The target is the BTB/POZ domain-containing protein At4g08455 from Arabidopsis thaliana. Its site is a mostly helical surface, where a hydrophobic patch lies among polar and charged side chains. The binder is a nanobody, and both chains are numbered sequentially rather than by an antibody scheme. All structures and binding effects here are computed, not measured.

Target sequence: MRCISCREEYLPRNAGTCKECYVEAGETEEELKREIDDLKAKVAFLRLSSSLDHGTSSTSRSFTDVVLIASEDNAGSPPIPAHKSVLVSRSPVFKAMLENEMEESLSGTIKISDVSYDALRTFVYYLYTAEACLDEQMACDLLVMSEKYQVKHLKSYCERFLVTKLSPDNSLMTYAFAHQHNAKHVLDAALSQIVENMDKLTKREEYMELVEKDPRLIVEIYEAYLSKQVNTAAGGTSTSKTS

Starting nanobody: EVQLVESGGGLVQPGGSLRLSCAASGFTFSKYAMYWVRQAPGKGLEWVSEISSSGSYTKYPDSVKGRFTISRDNAKNTLYLQMNSLRPEDTAVYYCARGSYRPFAPTKEYFDYRGQGTLVTVSS

The two are predicted to dock like this:
């Protein structure tokens, strides 16, 4: 009888798994559980320190030394108080801006014109906590901000969220969005959805608009489709069902 | 920072012409389709013109077709709108807008940023 894990022959005590692999899996599981508990304790420690000065109106006013302002809507959104040390530690862009005696460093004000107040607030909260409450629109907003400010951890988080929301119906626009903002994981996932549903998607209004607005994207889609078409023809497996 | 700065608005008599300009900065202008939109007093935003990222494709609603011409100069990061045969109903604040692909939106969104606008008044 062969172990399904290591493929070594063994006497059947545990169906499909030899004793040594079974014990090793149990030891690995316990080791990972201990690591998870240790990491949870470290996170709990770090969050207590960082949440104290998040910029809430009651006790968090102490020691903030910069404000961020979202000016997208001209509505006079509230300034968001923050700590330069947090911004610098999380973003190479804020590090360059704030350490090199630029206007923002001297004035203590960072104006961001291409973002809503809610997106900016959520972005700043993420820099402090590594948490964000995402929906599809917030994930798009934060992905754009994370690319602009080079916050790789947030970019990865937003990309993973958006991949879980992919469907054939949204794949064309998601592909174009990901291409525009250099979101490679989302791009590759969306491209796969497009190629698998090509015959249906080429009839959609969004496709025709893309042909006119950005034909380079269409060329890339067709190149990926042709590559799959060659592999499918070599495999000889085809269904005649159309959507 | 993304900036779109419109200019060239003003007062003009019916039948006159104006040329609007939009200076773009803070992004790779040549990668984006661009729009002109307008807002008449007490009205919502109305699409006026569209141009593809390369400038090879343009589109207009029937209300301005034949009178307005959109163009761009990607070397100068500048968008233009030539408005001829102006009418009183063309009176509005005109905005330059950057095209965007926006998935998951409950309504279709064509742009993600617009400038502060330039006022065009057509009055005798």
């Amino acid at each position: 009888m062969r172990c399904i894990s290591c493929r070594e022959e063994y006497l059947p005590r545990n169906a499909g798994t030899c004793k040594e692999c079974y014990v090793e899996a149990g030891e690995t599981e316990e080791e990972l559980k201990r690591e998870i508990d240790d990491l949870k304790a470290k996170v709990a420690f770090l969050r207590l320190s960082s949440s104290l000065d998040h910029g809430t109106s009651s006790t968090s006013r102490s020691f903030t030394d910069v404000v961020l302002i979202a000016s997208e809507d001209n509505a006079g959104s509230p300034p968001i108080p923050a700590h330069k040390s947090v911004l610098v530690s999380r973003s190479p862009v804020f590090k360059a801006m704030l350490e090199n005696e630029m206007e923002e460093s001297l004035s203590g004000t960072i104006k961001i014109s291409d973002v809503s107040y809610d997106a900016l607030r959520t972005f700043v909260y993420y820099l402090y906590t590594a948490e964000a409450c995402l929906d599809e629109q917030m994930a798009c907003d934060l992905l754009v901000m994370s690319e602009k400010y080079q916050v790789k951890h947030l970019k990865s988080y937003c990309e993973r969220f958006l991949v879980t929301k992919l469907s054939p119906d949204n794949s064309l626009m998601t592909y174009a969005f990901a291409h525009q903002h250099n979101a490679k994981h989302v791009l590759d996932a969306a491209l796969s959805q497009i190629v698998e549903n090509m015959d249906k998607l080429t009839k959609r209004e969004e496709y025709m608009e893309l042909v006119e607005k950005d034909p380079r994207l269409i060329v890339e889609i067709y190149e990926a489709y042709l590559s799959k078409q060659v592999n499918t023809a070599a495999g000889g497996t085809s269904t005649s069902k159309t959507s | 920072e993304v900036q779109l700065v419109e200019s060239g608005g003003g007062l003009v008599q019916p039948g006159g012409s104006l040329r609007l300009s939009c200076a773009a900065s803070g992004f790779t202008f040549s990668k984006y389709a661009m729009y002109w939109v307008r807002q008449a007093p007490g009205k919502g935003l109305e699409w006026v013109s569209e141009i593809s990222s390369s400038g090879s494709y343009t589109k207009y609603p029937d209300s301005v077709k034949g009178r307005f011409t959109i163009s761009r100069d990607n070397a100068k990061n500048t968008l233009y709108l030539q408005m001829n045969s102006l009418r009183p109903e063309d009176t509005a604040v005109y905005y330059c807008a950057r095209g965007s692909y926006r998935p998951f939106a409950p309504t279709k969104e064509y742009f993600d940023y617009r400038g502060q606008g330039t006022l065009v008044t057509v009055s005798s």

In the starting model, CDR3 lays Tyr101, Pro103 and Phe104 across a surface that includes the target's Cys140, Leu162, Met173 and Phe177. The binder's Arg102 and Glu50 form salt bridges with the target's Asp141 and Lys213, respectively.

## Mutant 1: G99D

G99D puts an acidic side chain on a CDR3 glycine that only grazes the target's Gln180. Predicted affinity is lower, and the starting design stays.

Asp99 forms a salt bridge with the target's Lys213, but the binder's Phe104 loses its backbone hydrogen bond to the target's Gln137. The new charge pair may not repay the cost of desolvating a carboxylate and shifting the loop.

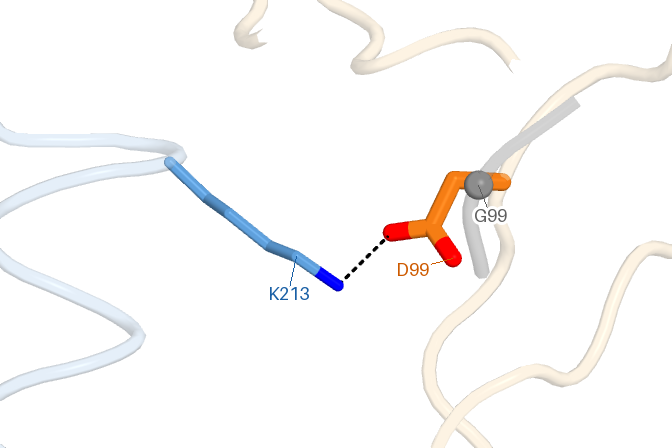
G99D near the target's Lys213, with the old residue in gray, the new one in orange and the target in blue. In every panel, a dashed line is a polar contact in that particular model; the description keeps to bonds found in a majority of the models.

## Mutant 2: R98A, G99S, E109Q

Of these CDR3 residues, Arg98 and Glu109 have no lasting contact with the target, and Gly99 brushes its Gln180. The set is predicted to improve binding slightly and becomes the best design so far.

The new side chains add no contacts. Elsewhere, the binder's Lys31 gains hydrogen bonds to the target's His179 and Gln180, while its Tyr35, Tyr101 and Arg102 give up some contact. A small rearrangement of the loops may be responsible, but no single change can be credited.

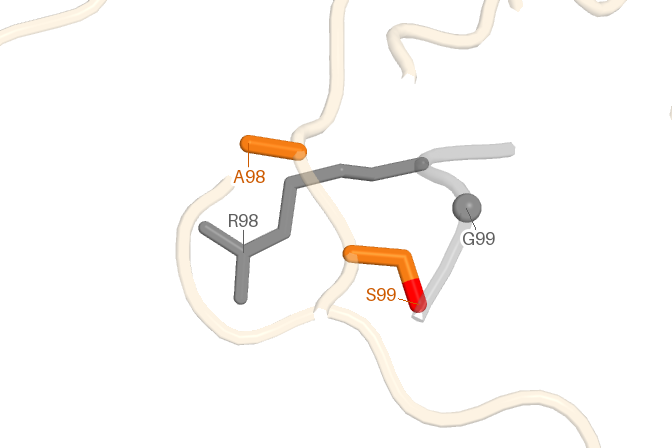
G99S and R98A, with no target residue near enough to draw.

## Mutant 3: Y32L, S56R, Y101R, F104L

Tyr32 in CDR1 rests on the target's His181, and Ser56 in CDR2 skims its Glu212. In CDR3, Tyr101 lies against the target's Met173, Ala176, Gln180 and Leu210, and Phe104 against its Glu136, Leu162, Lys165 and Asn170. Predicted affinity is far lower, and the changes are dropped.

The model finds no reliable placement for this binder. Putting a charge on Tyr101's largely nonpolar seat is a plausible cause, although two other aromatic rings disappear with it.

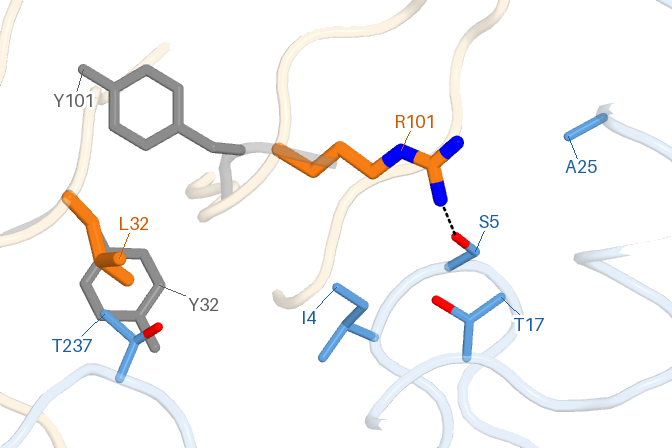
Y101R and Y32L, with the old binder laid onto the new pose and the target's Ile4, Ser5, Thr17, Ala25 and Thr237 drawn.

## Mutant 4: K31Y, Y32E, Y101T, R102V, D112S

In CDR1, Lys31 hydrogen-bonds to the target's His179, Gln180 and Asn182, and Tyr32 meets its His181. In CDR3, Tyr101 covers the patch around the target's Met173, Arg102 pairs with its Asp141, and Asp112 touches its Val144. Together the changes are predicted to impair binding severely, so none is kept.

No dependable pose emerges. Threonine and valine are probably too short to replace the packing of tyrosine and arginine, and valine cannot form the salt bridge, but the other changes may contribute.

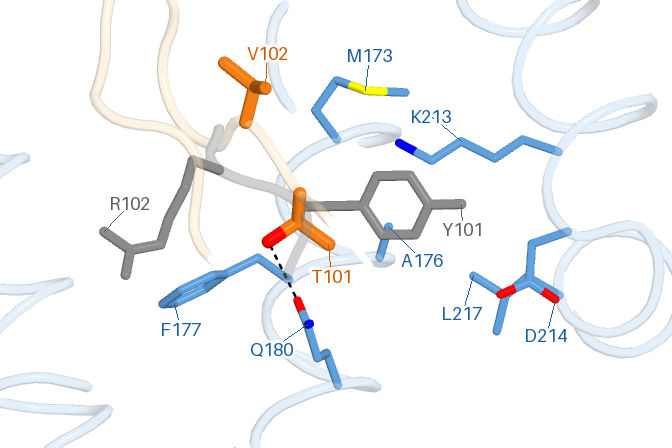
Y101T and R102V, with target residues including Met173, Ala176, Phe177 and Gln180.

## Mutant 5: T28R, S30D, S99G

Thr28 and Ser30 in CDR1 make no persistent contact, while Ser99 in CDR3 lightly touches the target's Gln180. Predicted affinity is essentially unchanged, and mutant 2 remains the best design so far.

The backbones of Asp30 and Gly99 hydrogen-bond to the target's Arg216 and Gln180, respectively, but the binder's Lys31 loses its hold on that glutamine. The gains and losses may cancel.

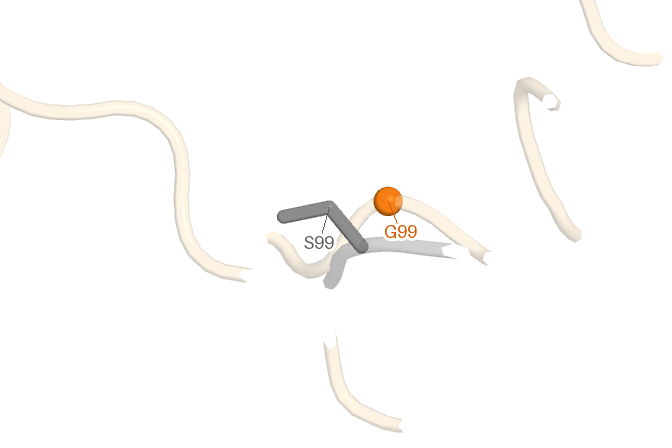
S99G, with no target residue close enough to show.

## Mutant 6: S53Q, S54D, S99G, F104W, Q109M

In CDR2, Ser53 hydrogen-bonds to the target's Asp214 and Ser54 grazes its Lys213. In CDR3, Ser99 brushes the target's Gln180, Phe104 occupies the patch around its Leu162, and Gln109 has no regular partner. Predicted affinity is higher, and all five changes carry forward.

Gln53 keeps the hydrogen bond and adds packing against Asp214, the Gly99 backbone bonds to Gln180, and Trp104 also reaches the target's Cys140. The binder's Tyr101 gains contact with the target's Phe177 and Asp214. Closer packing at several points is the likely benefit, though the changes cannot be separated.

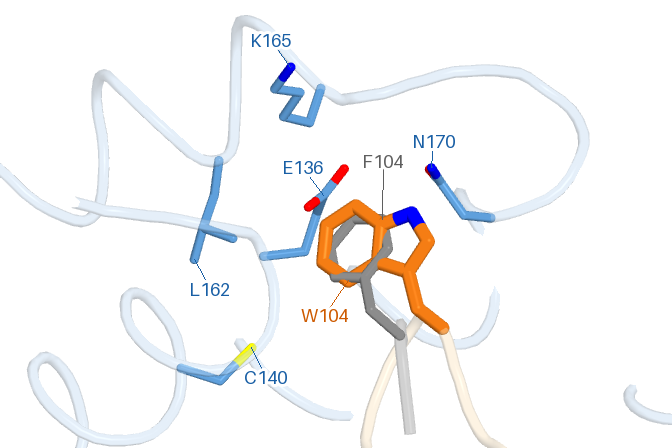
F104W among the target's Glu136, Cys140, Leu162, Lys165 and Asn170.

## Mutant 7: K31N, Y110N

Lys31 in CDR1 hydrogen-bonds to the target's Asn182 and His179 backbone, and Tyr110 in CDR3 leans on its Gln137. Replacing both with asparagine is predicted to impair binding greatly, leaving mutant 6 in place.

Asn31 makes hydrogen bonds to the target's His179, Gln180 and Arg216, whereas Asn110 holds no contact. The binder's Gln53 and Tyr101 lose their hydrogen bonds to the target's Asp214, and Tyr101 leaves the target's Met173. The added polar contacts apparently cannot offset these losses, and either change could be responsible.

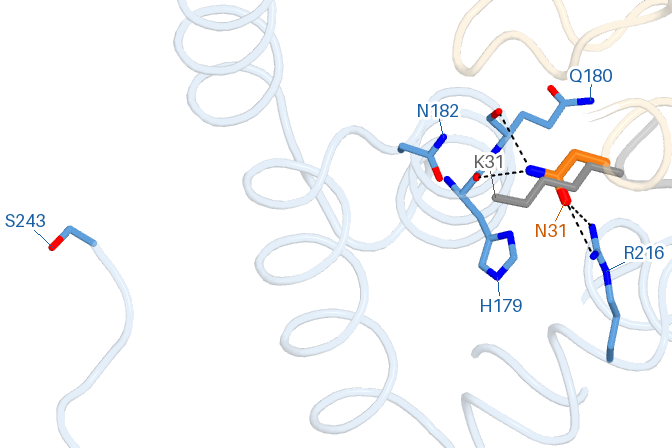
K31N with target residues including His179, Gln180, Asn182 and Arg216.

## Mutant 8: Y57E, Y101H, Y110L, D112Q

Tyr57 in CDR2 lies against the target's Glu212 and Lys213. In CDR3, Tyr101 fills the patch around the target's Met173 and bonds to its Asp214, Tyr110 meets its Gln137, and Asp112 contacts its Val144 and His181. This mutant has far lower predicted affinity and is set aside.

Its pose is too uncertain to interpret. Glu57 might repel the target's Glu212, and the smaller, more polar His101 probably replaces tyrosine poorly.

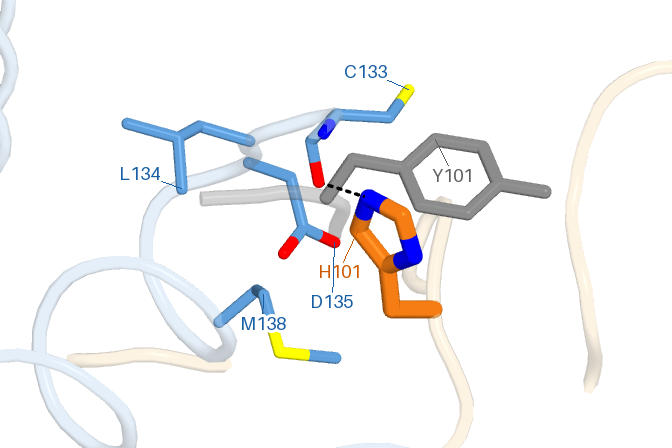
Y101H, with the old binder overlaid on the new pose and the target's Cys133, Leu134, Asp135 and Met138 drawn.

## Mutant 9: F27Y, W104F, A105S, M109L

Trp104 in CDR3 contacts the target's Glu136, Cys140, Leu162, Lys165 and Asn170. Phe27 in CDR1 and Ala105 and Met109 in CDR3 have no stable partners. The combination is predicted to improve binding, making it the best design so far.

Phe104 reaches the same residues as tryptophan, so the larger ring seems unnecessary. Ser105 just touches the target's Gln137, Tyr27 and Leu109 stay unengaged, and the binder's Pro103 gains packing against the target's Phe177. These small differences do not clearly explain the gain.

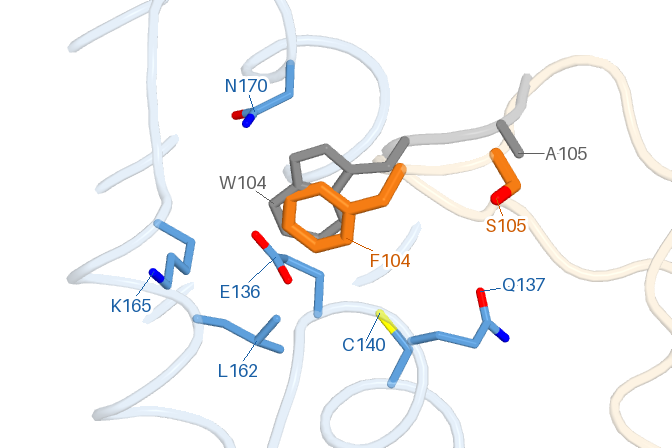
W104F and A105S with the target's Glu136, Gln137, Cys140, Leu162, Lys165 and Asn170.

## Mutant 10: S105N, T107Q, L109Q

In CDR3, Ser105 skims the target's Gln137, while Thr107 and Leu109 lack lasting contacts. Predicted affinity holds about level, and the changes are not adopted.

None of the new amides engages the target, which suggests that these positions contribute little directly.

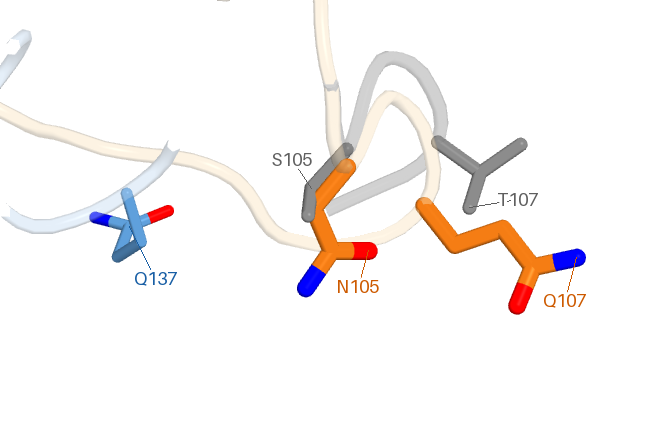
S105N and T107Q near the target's Gln137.

## Mutant 11: T28K, S105N, T107Q

Here the CDR3 changes S105N and T107Q accompany T28K in CDR1. Of the old residues, only Ser105 reaches the target, faintly, at Gln137. There is no appreciable shift in predicted affinity, so mutant 9 stays.

This time Asn105 hydrogen-bonds to Gln137, while Lys28 and Gln107 find no partner. Such a bond may do little more than replace one with water.

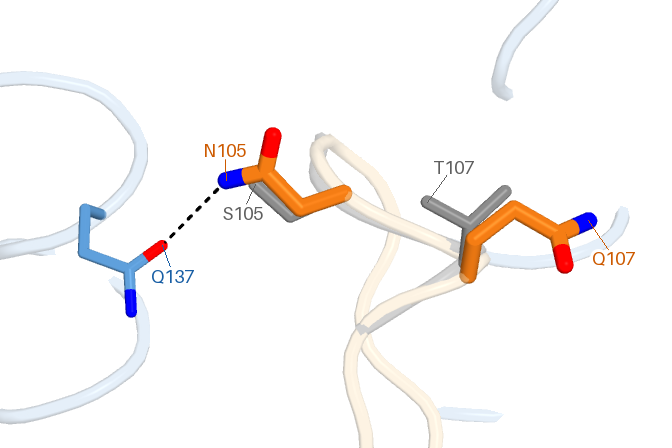
S105N and T107Q, drawn with the target's Gln137.

## Mutant 12: S105N, T107A, Y110R

Within CDR3, Tyr110 packs against and hydrogen-bonds to the target's Gln137, Ser105 grazes the same residue, and Thr107 has no consistent contact. Predicted affinity is about the same, and the best design so far is retained.

Arg110 keeps the packing and trades the hydrogen bond for a salt bridge with the target's Asp141. Asn105 and Ala107 are unengaged. A long side chain that still covers Gln137 may suffice at position 110, which the short asparagine of mutant 7 does not offer.

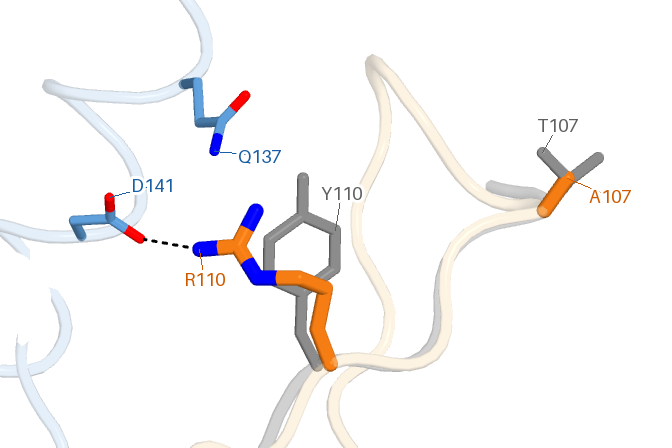
Y110R and T107A with the target's Gln137 and Asp141.

## Mutant 13: Y27F, T28H, S105N

Tyr27 and Thr28 in CDR1 have no steady partners, and Ser105 in CDR3 brushes the target's Gln137. The changes are predicted to leave binding much as it is and are not carried forward.

None of the new residues holds a contact. The framework's Leu45 and Arg114 pick up the target's Asp73, with no evident benefit.

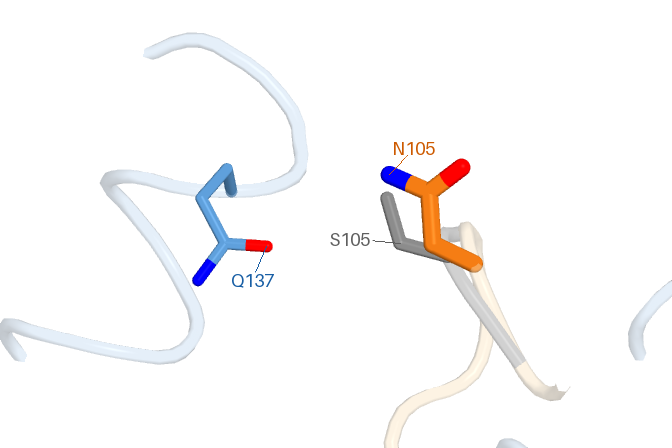
S105N beside the target's Gln137.

## Mutant 14: S100N

Ser100 in CDR3 makes only glancing contact with the target's Phe177 and Gln180. With S100N alone, predicted affinity is far lower, so serine stays.

Asn100 lightly touches the target's Val144, Gln180 and His181. Its neighbor Tyr101 loses packing against the target's Met173 and Gln180, and the binder's Lys31 loses packing against the target's His179. The binder's Glu1 also comes near the target's like-charged Glu104. The larger side chain probably displaces the loop, so even a residue with little contact can have a strict size limit.

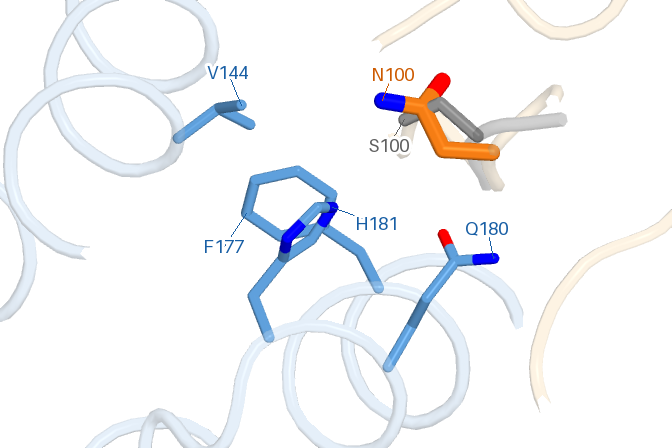
S100N with the target's Val144, Phe177, Gln180 and His181.

## The resulting design

Mutant 9 is the best overall, with far higher predicted affinity than the start and a confidently modelled interface. Its net changes are F27Y, S53Q, S54D, R98A, A105S and E109L, with Gly99 and Phe104 back as they began.

Final sequence: EVQLVESGGGLVQPGGSLRLSCAASGYTFSKYAMYWVRQAPGKGLEWVSEISQDGSYTKYPDSVKGRFTISRDNAKNTLYLQMNSLRPEDTAVYYCAAGSYRPFSPTKLYFDYRGQGTLVTVSS

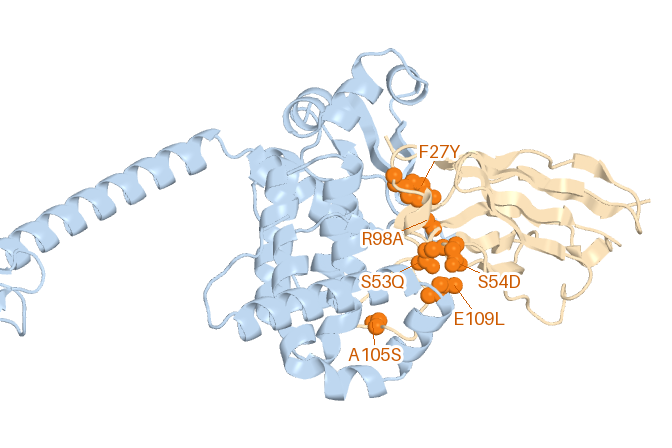
The final complex, with the target in pale blue, the binder in pale orange and side chains that differ from the start as orange spheres.

## What this target wants

The predictions favor an interface carried by CDR3. Tyr101 supplies a ring for the target's Met173, Ala176, Phe177 and Leu210, and a hydrogen bond for its Asp214. Arg102 supplies a positive charge for the target's Asp141, and Pro103 a compact nonpolar surface for its Cys140 and Met173. Binder position 104 suits an aromatic ring, with phenylalanine sufficient, and position 110 suits tyrosine or arginine against the target's Gln137. Small residues are favored just before Tyr101: glycine or serine at 99 and serine at 100.

Around this core, the favored design sets Lys31 against the target's His179 and Asn182, and Tyr32 and Asp112 against its His181. The binder's Glu50, Gln53 and Tyr57 cover the target's Glu212 to Asp214. Binder positions 27, 28, 105, 107 and 109 appear tolerant of variation.

The predictions argue directly against aspartate at binder position 99 and asparagine at 100. They also discourage replacing Tyr101 or Lys31, or shortening Tyr110, though that evidence comes only from combined changes. Extra hydrogen bonds or salt bridges are not expected to help when they disturb the way CDR3 sits on the target.